The target was a signal transduction protein with CBS domains from Halobacteriales.

Target sequence: MSSAITVREIMTREFLGVSESDDLLETVELLLDEAADCAVVLRGRDPVGALDERDALSLLVGETDPAAATVTDAMDDGIVRVASNASLTAAAEAMAREEVDWLLVVEDEPVGVVSAYDIATASTIAPVAEEGTVSTATDPSPTYDTQGICEHCGTLTHDLVTVNGQSICANCREN

Starting nanobody (VHH), numbered sequentially along the chain: QVQLVESGGGLVQPGRSLRLSCAASGYILRLQPVAWYRQAPGKQRELVASITVLGRTNYADSVKGRFTISRDNGKNTVYLQMNSLKPEDTAVYYCNVILLDYWGQGTQVTVSS

Modelled complex:
């Protein structure tokens, strides 16, 4: 049995699905009322786009009248997909590569969505992981180190191995 | 766990009415568009009606004016009111959460004189 957490285990199954021809302002109101990060946009049965609050804000500064707009007018075309058995690392890399904050999770069909927030939350609720351990991105040294922080003991070291999605130093691995 | 349970089917005479219900547990139906499909013996499953999150409806031509899809978000339930039933409406009726491809087990509707 794999000890790695997959996207299926952290994804959100209850997410908003809307039609591309739905009224924009009513859809934005629904996003707010459901506290939803995004809506998946459908044409018939097909997911064809995504709508989030940034998309709505972008429309406001453009030339389209929001009161007359549909979801199509504001949405991002296309949806980035990830397999449900993908690792959290693979999902995070896909988000970074495609410059998106969430992914549509698929098996043969869509089964949920996963966000950068979902990945971060899974890291903080891992039963044995030390929370708050991340690589320091802004070390002021003359050479930029690839050192990381052991998520178990907090030691700054180059000798880290990923165990169950956690970076652990050699000392913590020994006992 | 997501479960969709259809009910309200049965044997009726032509011209009569039935009301089908699709109750969900483990999923909030108000977040997704929902459809009713039907499958007659020896035929492919076909769309009957759909309803969006904002309440817009769509119907197959064969049922327009006779069938009405609706939802009650407080009961987490979607309905299909079927009036003026014809023998051609005989099928197993399924509800479906369109994007997520969740299906119920189906309920039999038989229209026979």
């Amino acid at each position: 049995m794999s000890s790695a957490i997959t996207v299926r285990e952290i994804m959100t199954r209850e997410f908003l699905g809307v039609s591309e021809s739905d009224d924009l302002l009513e859809t934005v109101e629904l996003l707010l009322d459901e506290a939803a990060d995004c809506a998946v946009v459908l044409r018939g049965r097909d997911p064809v786009g995504a709508l989030d609050e940034r998309d709505a804000l972008s429309l406001l500064v453009g030339e389209t009248d929001p009161a007359a707009a549909t979801v199509t007018d504001a949405m991002d075309d296309g949806i980035v997909r990830v397999a449900s058995n993908a690792s959290l690392t693979a999902a995070a890399e896909a988000m970074a590569r495609e410059e998106v904050d969430w992914l549509l999770v698929v098996e043969d069909e869509p089964v949920g969505v996963v966000s950068a927030y979902d990945i971060a939350t899974a890291s903080t609720i891992a039963p044995v992981a030390e929370e708050g351990t991340v690589s320091t991105a802004t070390d002021p040294s003359p050479t930029y180190d690839t050192q990381g922080i052991c998520e178990h003991c907090g030691t700054l070291t180059h000798d880290l191995v990923t165990v169950n999605g956690q970076s652990i130093c050699a000392n913590c691995r020994e006992n | 766990q997501v479960q969709l349970v259809e009910s309200g089917g049965g044997l009726v005479q032509p011209g009569r009415s039935l009301r089908l219900s699709c109750a969900a547990s483990g999923y909030i139906l108000r977040l997704q568009p929902v459809a009713w499909y039907r499958q007659a013996p020896g035929k492919q499953r076909e769309l009957v009606a759909s309803i969006t999150v904002l309440g817009r409806t769509n119907y197959a031509d064969s049922v327009k004016g006779r069938f009405t899809i609706s939802r009650d978000n407080g009961k987490n339930t979607v309905y299909l009111q079927m009036n003026s039933l014809k023998p051609e409406d005989t099928a197993v009726y399924y509800c479906n959460v369109i994007l997520l491809d969740y299906w119920g087990q189906g309920t039999q509707v038989t229209v026979s004189s």

All structures and effects on binding described here were computed, and none was measured in an experiment.

The first variant carried L100H in the binder's CDR3, where the leucine had packed against target F15 and V111. The replacement was predicted to diminish binding. Histidine kept those contacts and hydrogen-bonded to the backbone of target P110, while elsewhere binder I98 gained a backbone hydrogen bond and binder Y27 lost its bond to the target R13 backbone. A polar ring probably suited this hydrophobic patch less well than leucine.

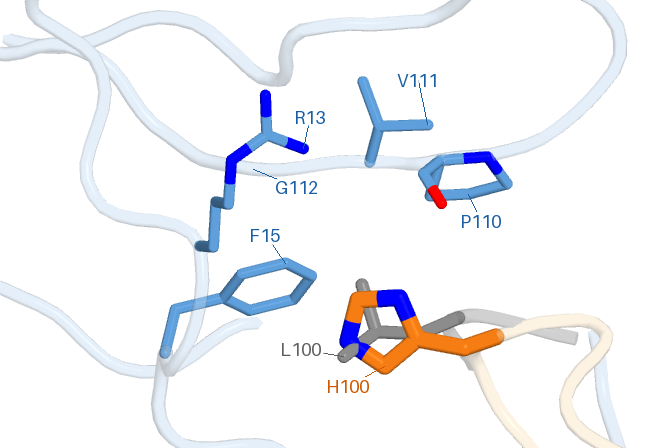
L100H near target F15, P110 and V111, with the old side chain in gray, the new one in orange and target residues in blue. Only one of the repeated predictions is pictured each time, with dashes for its possible hydrogen bonds; a bond that most other predictions lack is treated as absent in the text.

D101Y, also in CDR3, replaced an aspartate that formed a salt bridge with target R45 and lay against the like-charged target E109. The predicted effect was negative. Tyrosine packed on both residues but could not form the salt bridge, which was apparently worth more than any relief from repulsion by E109.

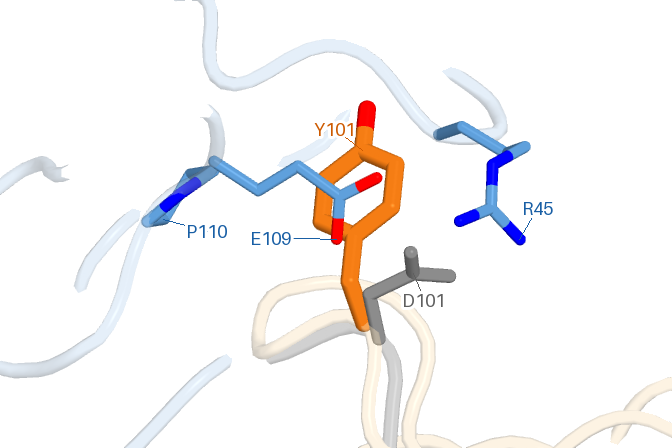
D101Y beside target R45, E109 and P110.

I28K/L100F changed a CDR1 isoleucine resting on target E14 and the leucine on target F15 and V111. The pair was predicted to be harmless but no improvement, so the starting design stayed. K28 formed a salt bridge with target E34, and F100 added target P110 to the leucine's contacts, but binder L99 lost touch with target V40 and P47. Gains and losses may have cancelled.

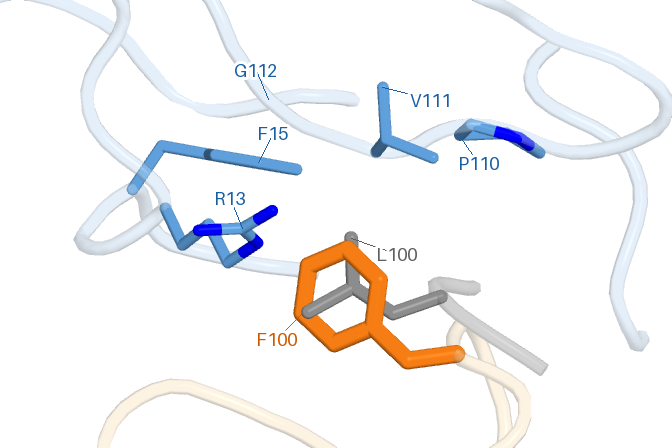
L100F with target F15, P110 and V111.

I98L altered a CDR3 residue that packed against target R45. Predicted binding was essentially unchanged. Leucine kept the packing and made a backbone hydrogen bond to R45, with no evident advantage. The exact branching of the side chain seemed to matter little here.

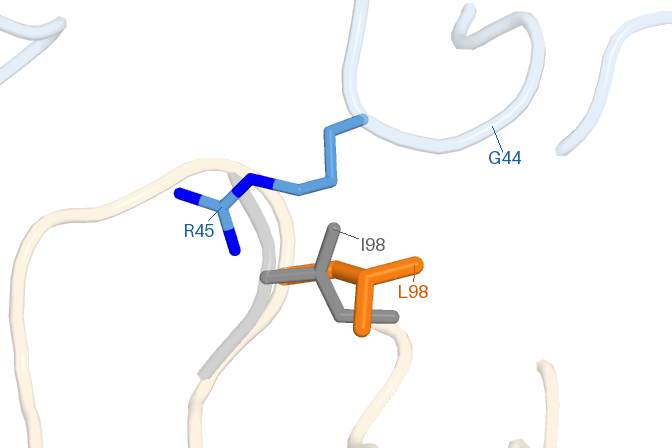
I98L next to target G44 and R45.

L31I/L54E involved CDR1 and CDR2. Binder L31 had packed on target E14, F15, L16 and E34 and shared a backbone-to-backbone hydrogen bond with target G17, while binder L54 had rested on target D22 and E26. This variant was a far poorer predicted binder. It could not be placed reliably on the target, so its contacts were unknown. Glutamate beside the acidic D22 and E26 was a plausible cause, although a contribution from L31I could not be excluded.

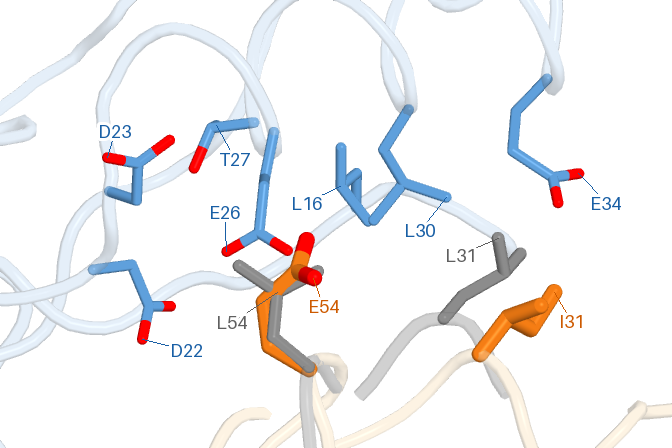
L31I/L54E laid onto the earlier design's pose, near target L16, D22, E26 and E34.

I98V shortened the isoleucine lying against target R45. The predicted effect was neutral. Valine still packed on the arginine, suggesting again that this position accepted several aliphatic side chains.

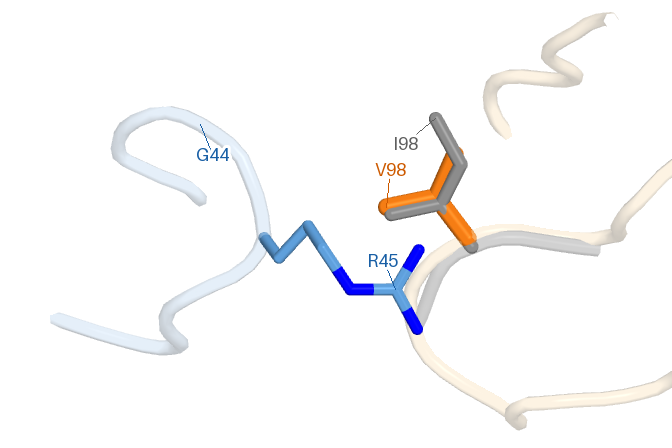
I98V alongside target G44 and R45.

L100D put a negative charge in place of the leucine touching target F15 and V111. It was predicted to be harmful. Aspartate reached only F15, and the binder also lost the hydrogen bond from Y27 to target R13 and the salt bridge from R56 to target D22. As with histidine, a polar group probably fitted this patch poorly, and aspartate covered less of it.

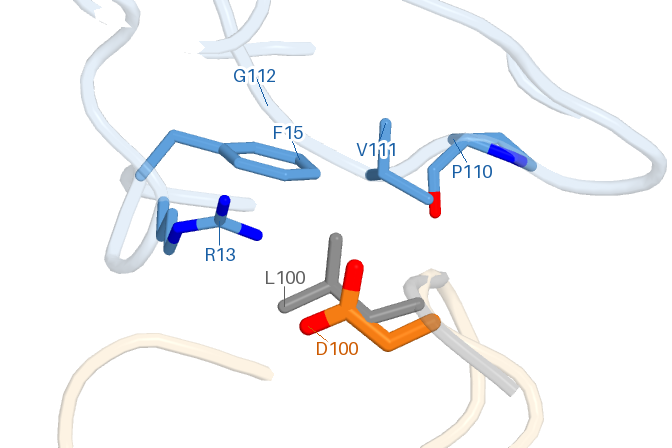
L100D facing target F15, P110 and V111.

L31V trimmed the CDR1 leucine that contacted target E14 through G17, as well as E34. The variant was neither a better nor a poorer predicted binder and was not kept. Valine no longer reached E34 but retained the other contacts, including the backbone bond to G17. Binder I28 gained a backbone hydrogen bond to target E14, and binder L54 touched target L30, which may have made up for the loss.

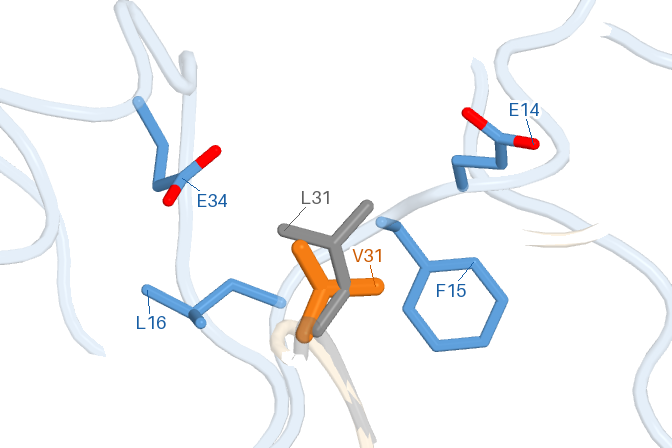
L31V near target E14, F15, L16 and E34, with the old binder laid onto the new pose.

L54V shortened the CDR2 leucine on target D22 and E26. It was predicted to boost binding, and this variant became the best design so far. Valine kept both contacts, and the main differences appeared in its neighbors. Binder T52 now packed on and hydrogen-bonded to target D22, and binder V53 reached target V18, although binder R56 lost its hydrogen bond to target S21. The smaller side chain probably let the loop settle more closely against the target.

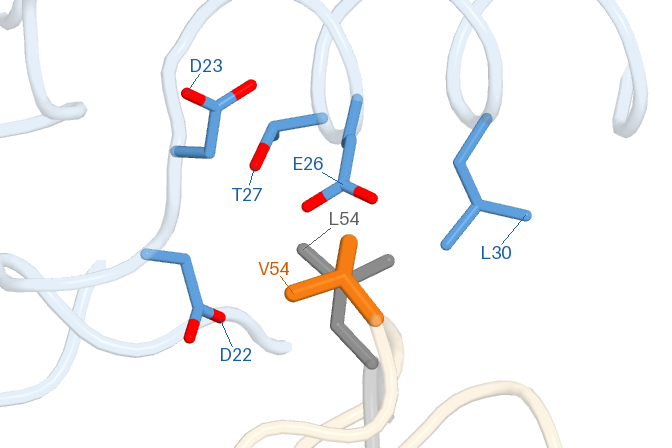
L54V with target D22, E26 and L30.

On that background, P33I replaced a proline at the end of CDR1 that touched target G17 and L42. The predicted effect was positive, and the replacement was carried forward together with L54V. Isoleucine kept L42 and packed on target V18 and S19 instead of G17. Binder L31 lost contact with target F15, and binder V53 with target L16, but fuller hydrophobic coverage of the target's strands seemed to outweigh this.

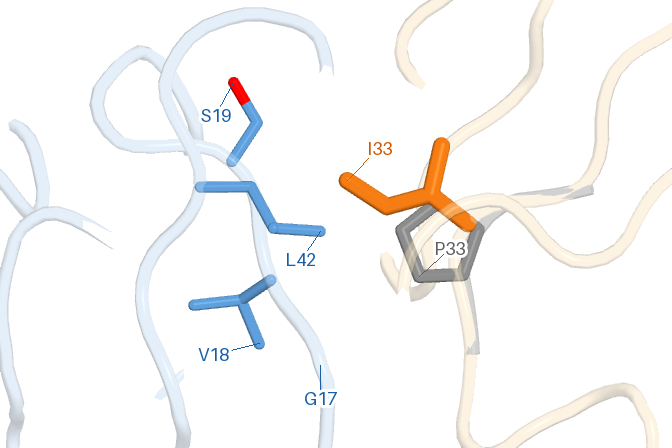
P33I against target G17, V18, S19 and L42.

I33E/V54L changed the isoleucine on target V18, S19 and L42 and restored leucine in place of the valine on target D22 and E26. The pair was predicted to diminish binding sharply. E33 only grazed target G17 and L42. L54 kept the valine's partners, but the contacts of binder T52 with target D22 and binder V53 with target V18 disappeared. Both replacements probably contributed, one by bringing charge to a largely hydrophobic surface and the other by undoing the closer fit of CDR2.

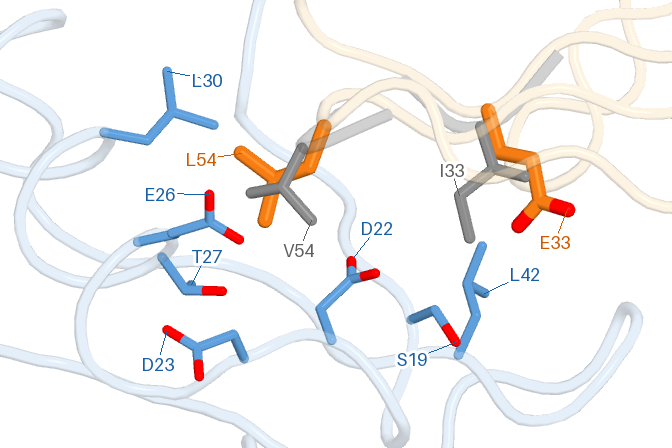
I33E/V54L near target S19, D22, E26 and L42.

T52F/I98L replaced the CDR2 threonine hydrogen-bonded to target D22 and the CDR3 isoleucine on target R45. The result was a poorer predicted binder. F52 packed on target S19 and had no hydroxyl to offer D22, while L98 only brushed target L42, G44 and R45. Binder I33 also lost target L42, and binder V53 lost target V18. Because I98L alone had been neutral in the starting design, T52F was the likelier cause.

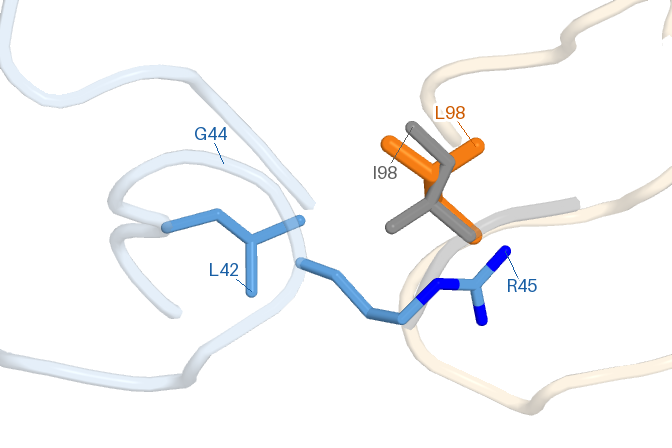
I98L near target L42, G44 and R45.

V53L enlarged a CDR2 valine that packed on target V18 and L30. This was predicted to be harmful. Leucine kept both contacts and added target L16, but binder I28 lost target E14 and binder L99 lost target P47. The local contacts did not explain the result, though the extra bulk may have shifted the binder enough to loosen the other loops.

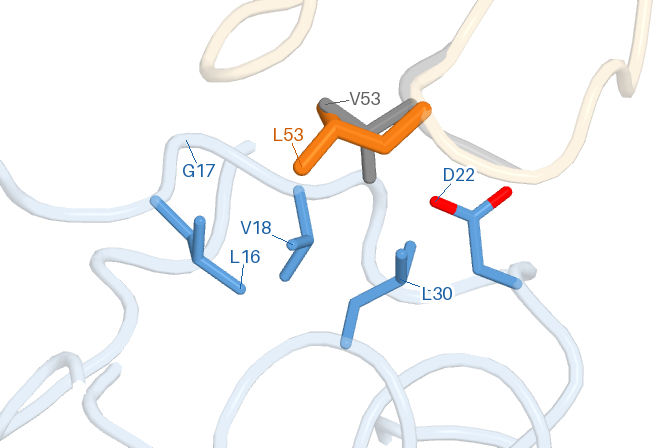
V53L among target L16, V18 and L30.

V53E/L100I changed that same valine on target V18 and L30, along with the leucine on target F15 and V111. The predicted effect was strongly negative. E53 lay among target L16, V18 and L30, with its charge close to that of target D22, and I100 touched only F15. An acid in a hydrophobic site beside another acid was probably costly, but the reduced packing at binder position 100 may have added to the damage.

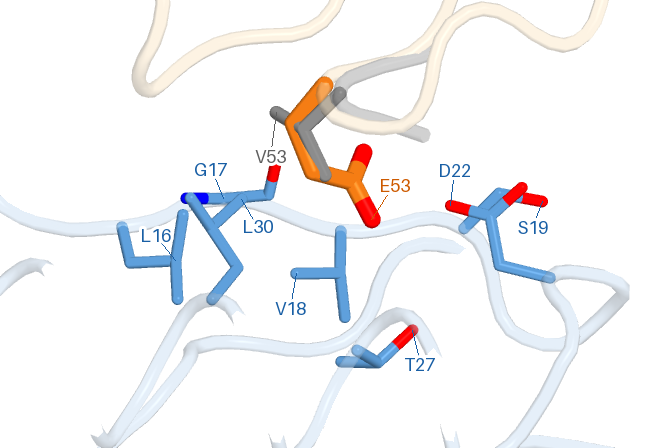
V53E near target L16, V18, D22 and L30.

Y27R/L31F lay within CDR1. The tyrosine had packed on target E14, and the leucine had touched target E14, L16 and E34 while bonding to the G17 backbone. Together the replacements were predicted to diminish binding. R27 formed a salt bridge and a backbone hydrogen bond with E14, and F31 kept the leucine's contacts. However, binder V53 lost target V18 and binder L100 lost target V111. A shift in the overall fit may have outweighed the new salt bridge, and neither replacement could be singled out.

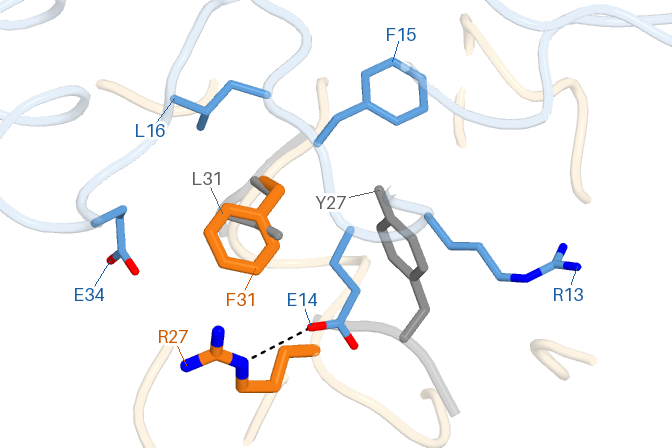
Y27R/L31F with target E14, F15, L16 and E34.

N96S shortened a CDR3 asparagine that hydrogen-bonded to target R45. It was predicted to be harmless, without offering a reason to keep it. Serine made no consistent contact with the target. The bond appeared dispensable, perhaps because binder Y37 in the framework and D101 in CDR3 also engaged R45.

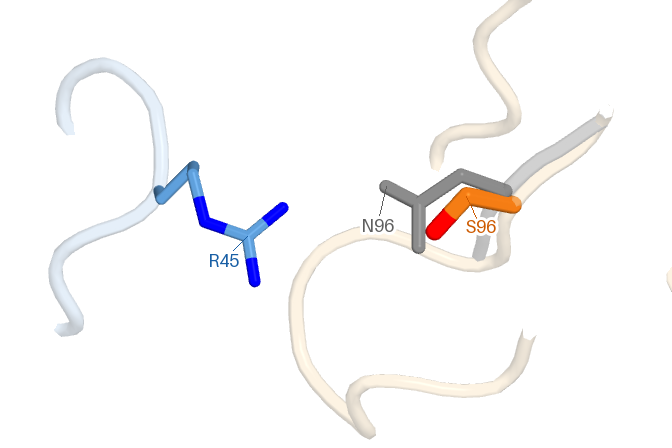
N96S beside target R45.

I28R/V53P replaced the CDR1 isoleucine on target E14 and the CDR2 valine on target V18 and L30. This variant was a better predicted binder and became the best design so far. R28 packed on E14, made a backbone hydrogen bond to it and formed salt bridges with both E14 and target E34. P53 left L30 and lay on target L16, G17 and V18. Binder Y27 also gained a hydrogen bond to the target F15 backbone, and binder L31 regained its packing on F15. Complementary charge and a compact, more rigid CDR2 could both have helped, but neither replacement was tested alone.

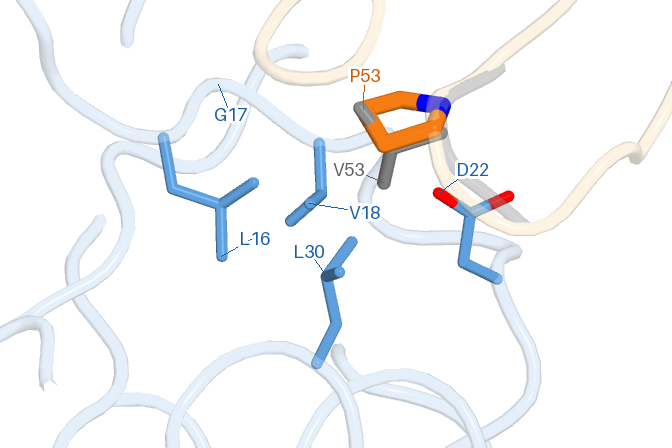
V53P by target L16, G17, V18 and L30.

The best design overall carried I28R/P33I/V53P/L54V. It was a far better predicted binder than the starting nanobody, and its interface was modelled with confidence.

Final sequence: QVQLVESGGGLVQPGRSLRLSCAASGYRLRLQIVAWYRQAPGKQRELVASITPVGRTNYADSVKGRFTISRDNGKNTVYLQMNSLKPEDTAVYYCNVILLDYWGQGTQVTVSS

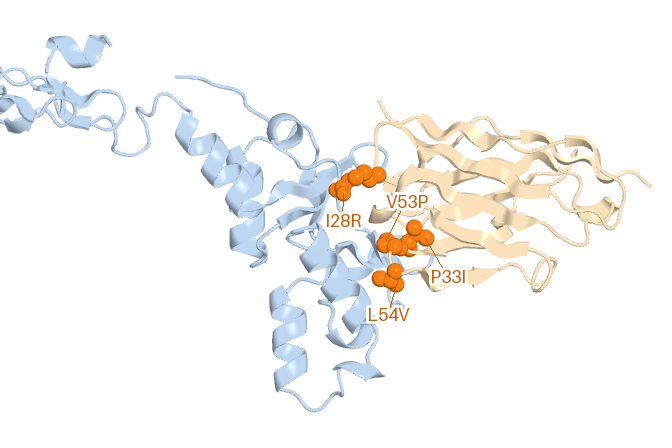
The final complex, with the target in pale blue, the binder in pale orange and the side chains that differ from the start as orange spheres.

Taken together, the predictions favored a binder whose CDR1 followed target R13 to G17, with binder Y27, L31 and Q32 hydrogen-bonding to the target backbone. Binder R28 and R30 supplied positive charge to the acidic patch of target E14 and E34, although variants containing I28K or Y27R showed that a new salt bridge did not guarantee a gain. Position 31 tolerated leucine or valine, and position 33 did best with isoleucine over target V18, S19 and L42.

In CDR2, the predictions favored compact, uncharged side chains: threonine at 52 to hydrogen-bond with target D22, proline or valine at 53, and valine at 54. In CDR3, they favored hydrophobic residues at 99 and 100 around target F15 and P110, and aspartate at 101 to pair with target R45. Positions 96 and 98 were more forgiving.

The predictions argued against polar residues at binder position 100, loss of the acid at 101 and extra bulk at 52 to 54. Above all, they disfavored glutamate at 33, 53 or 54, which faced hydrophobic or acidic parts of the target. Each of the largest predicted losses included one of these glutamates, though always alongside a second replacement.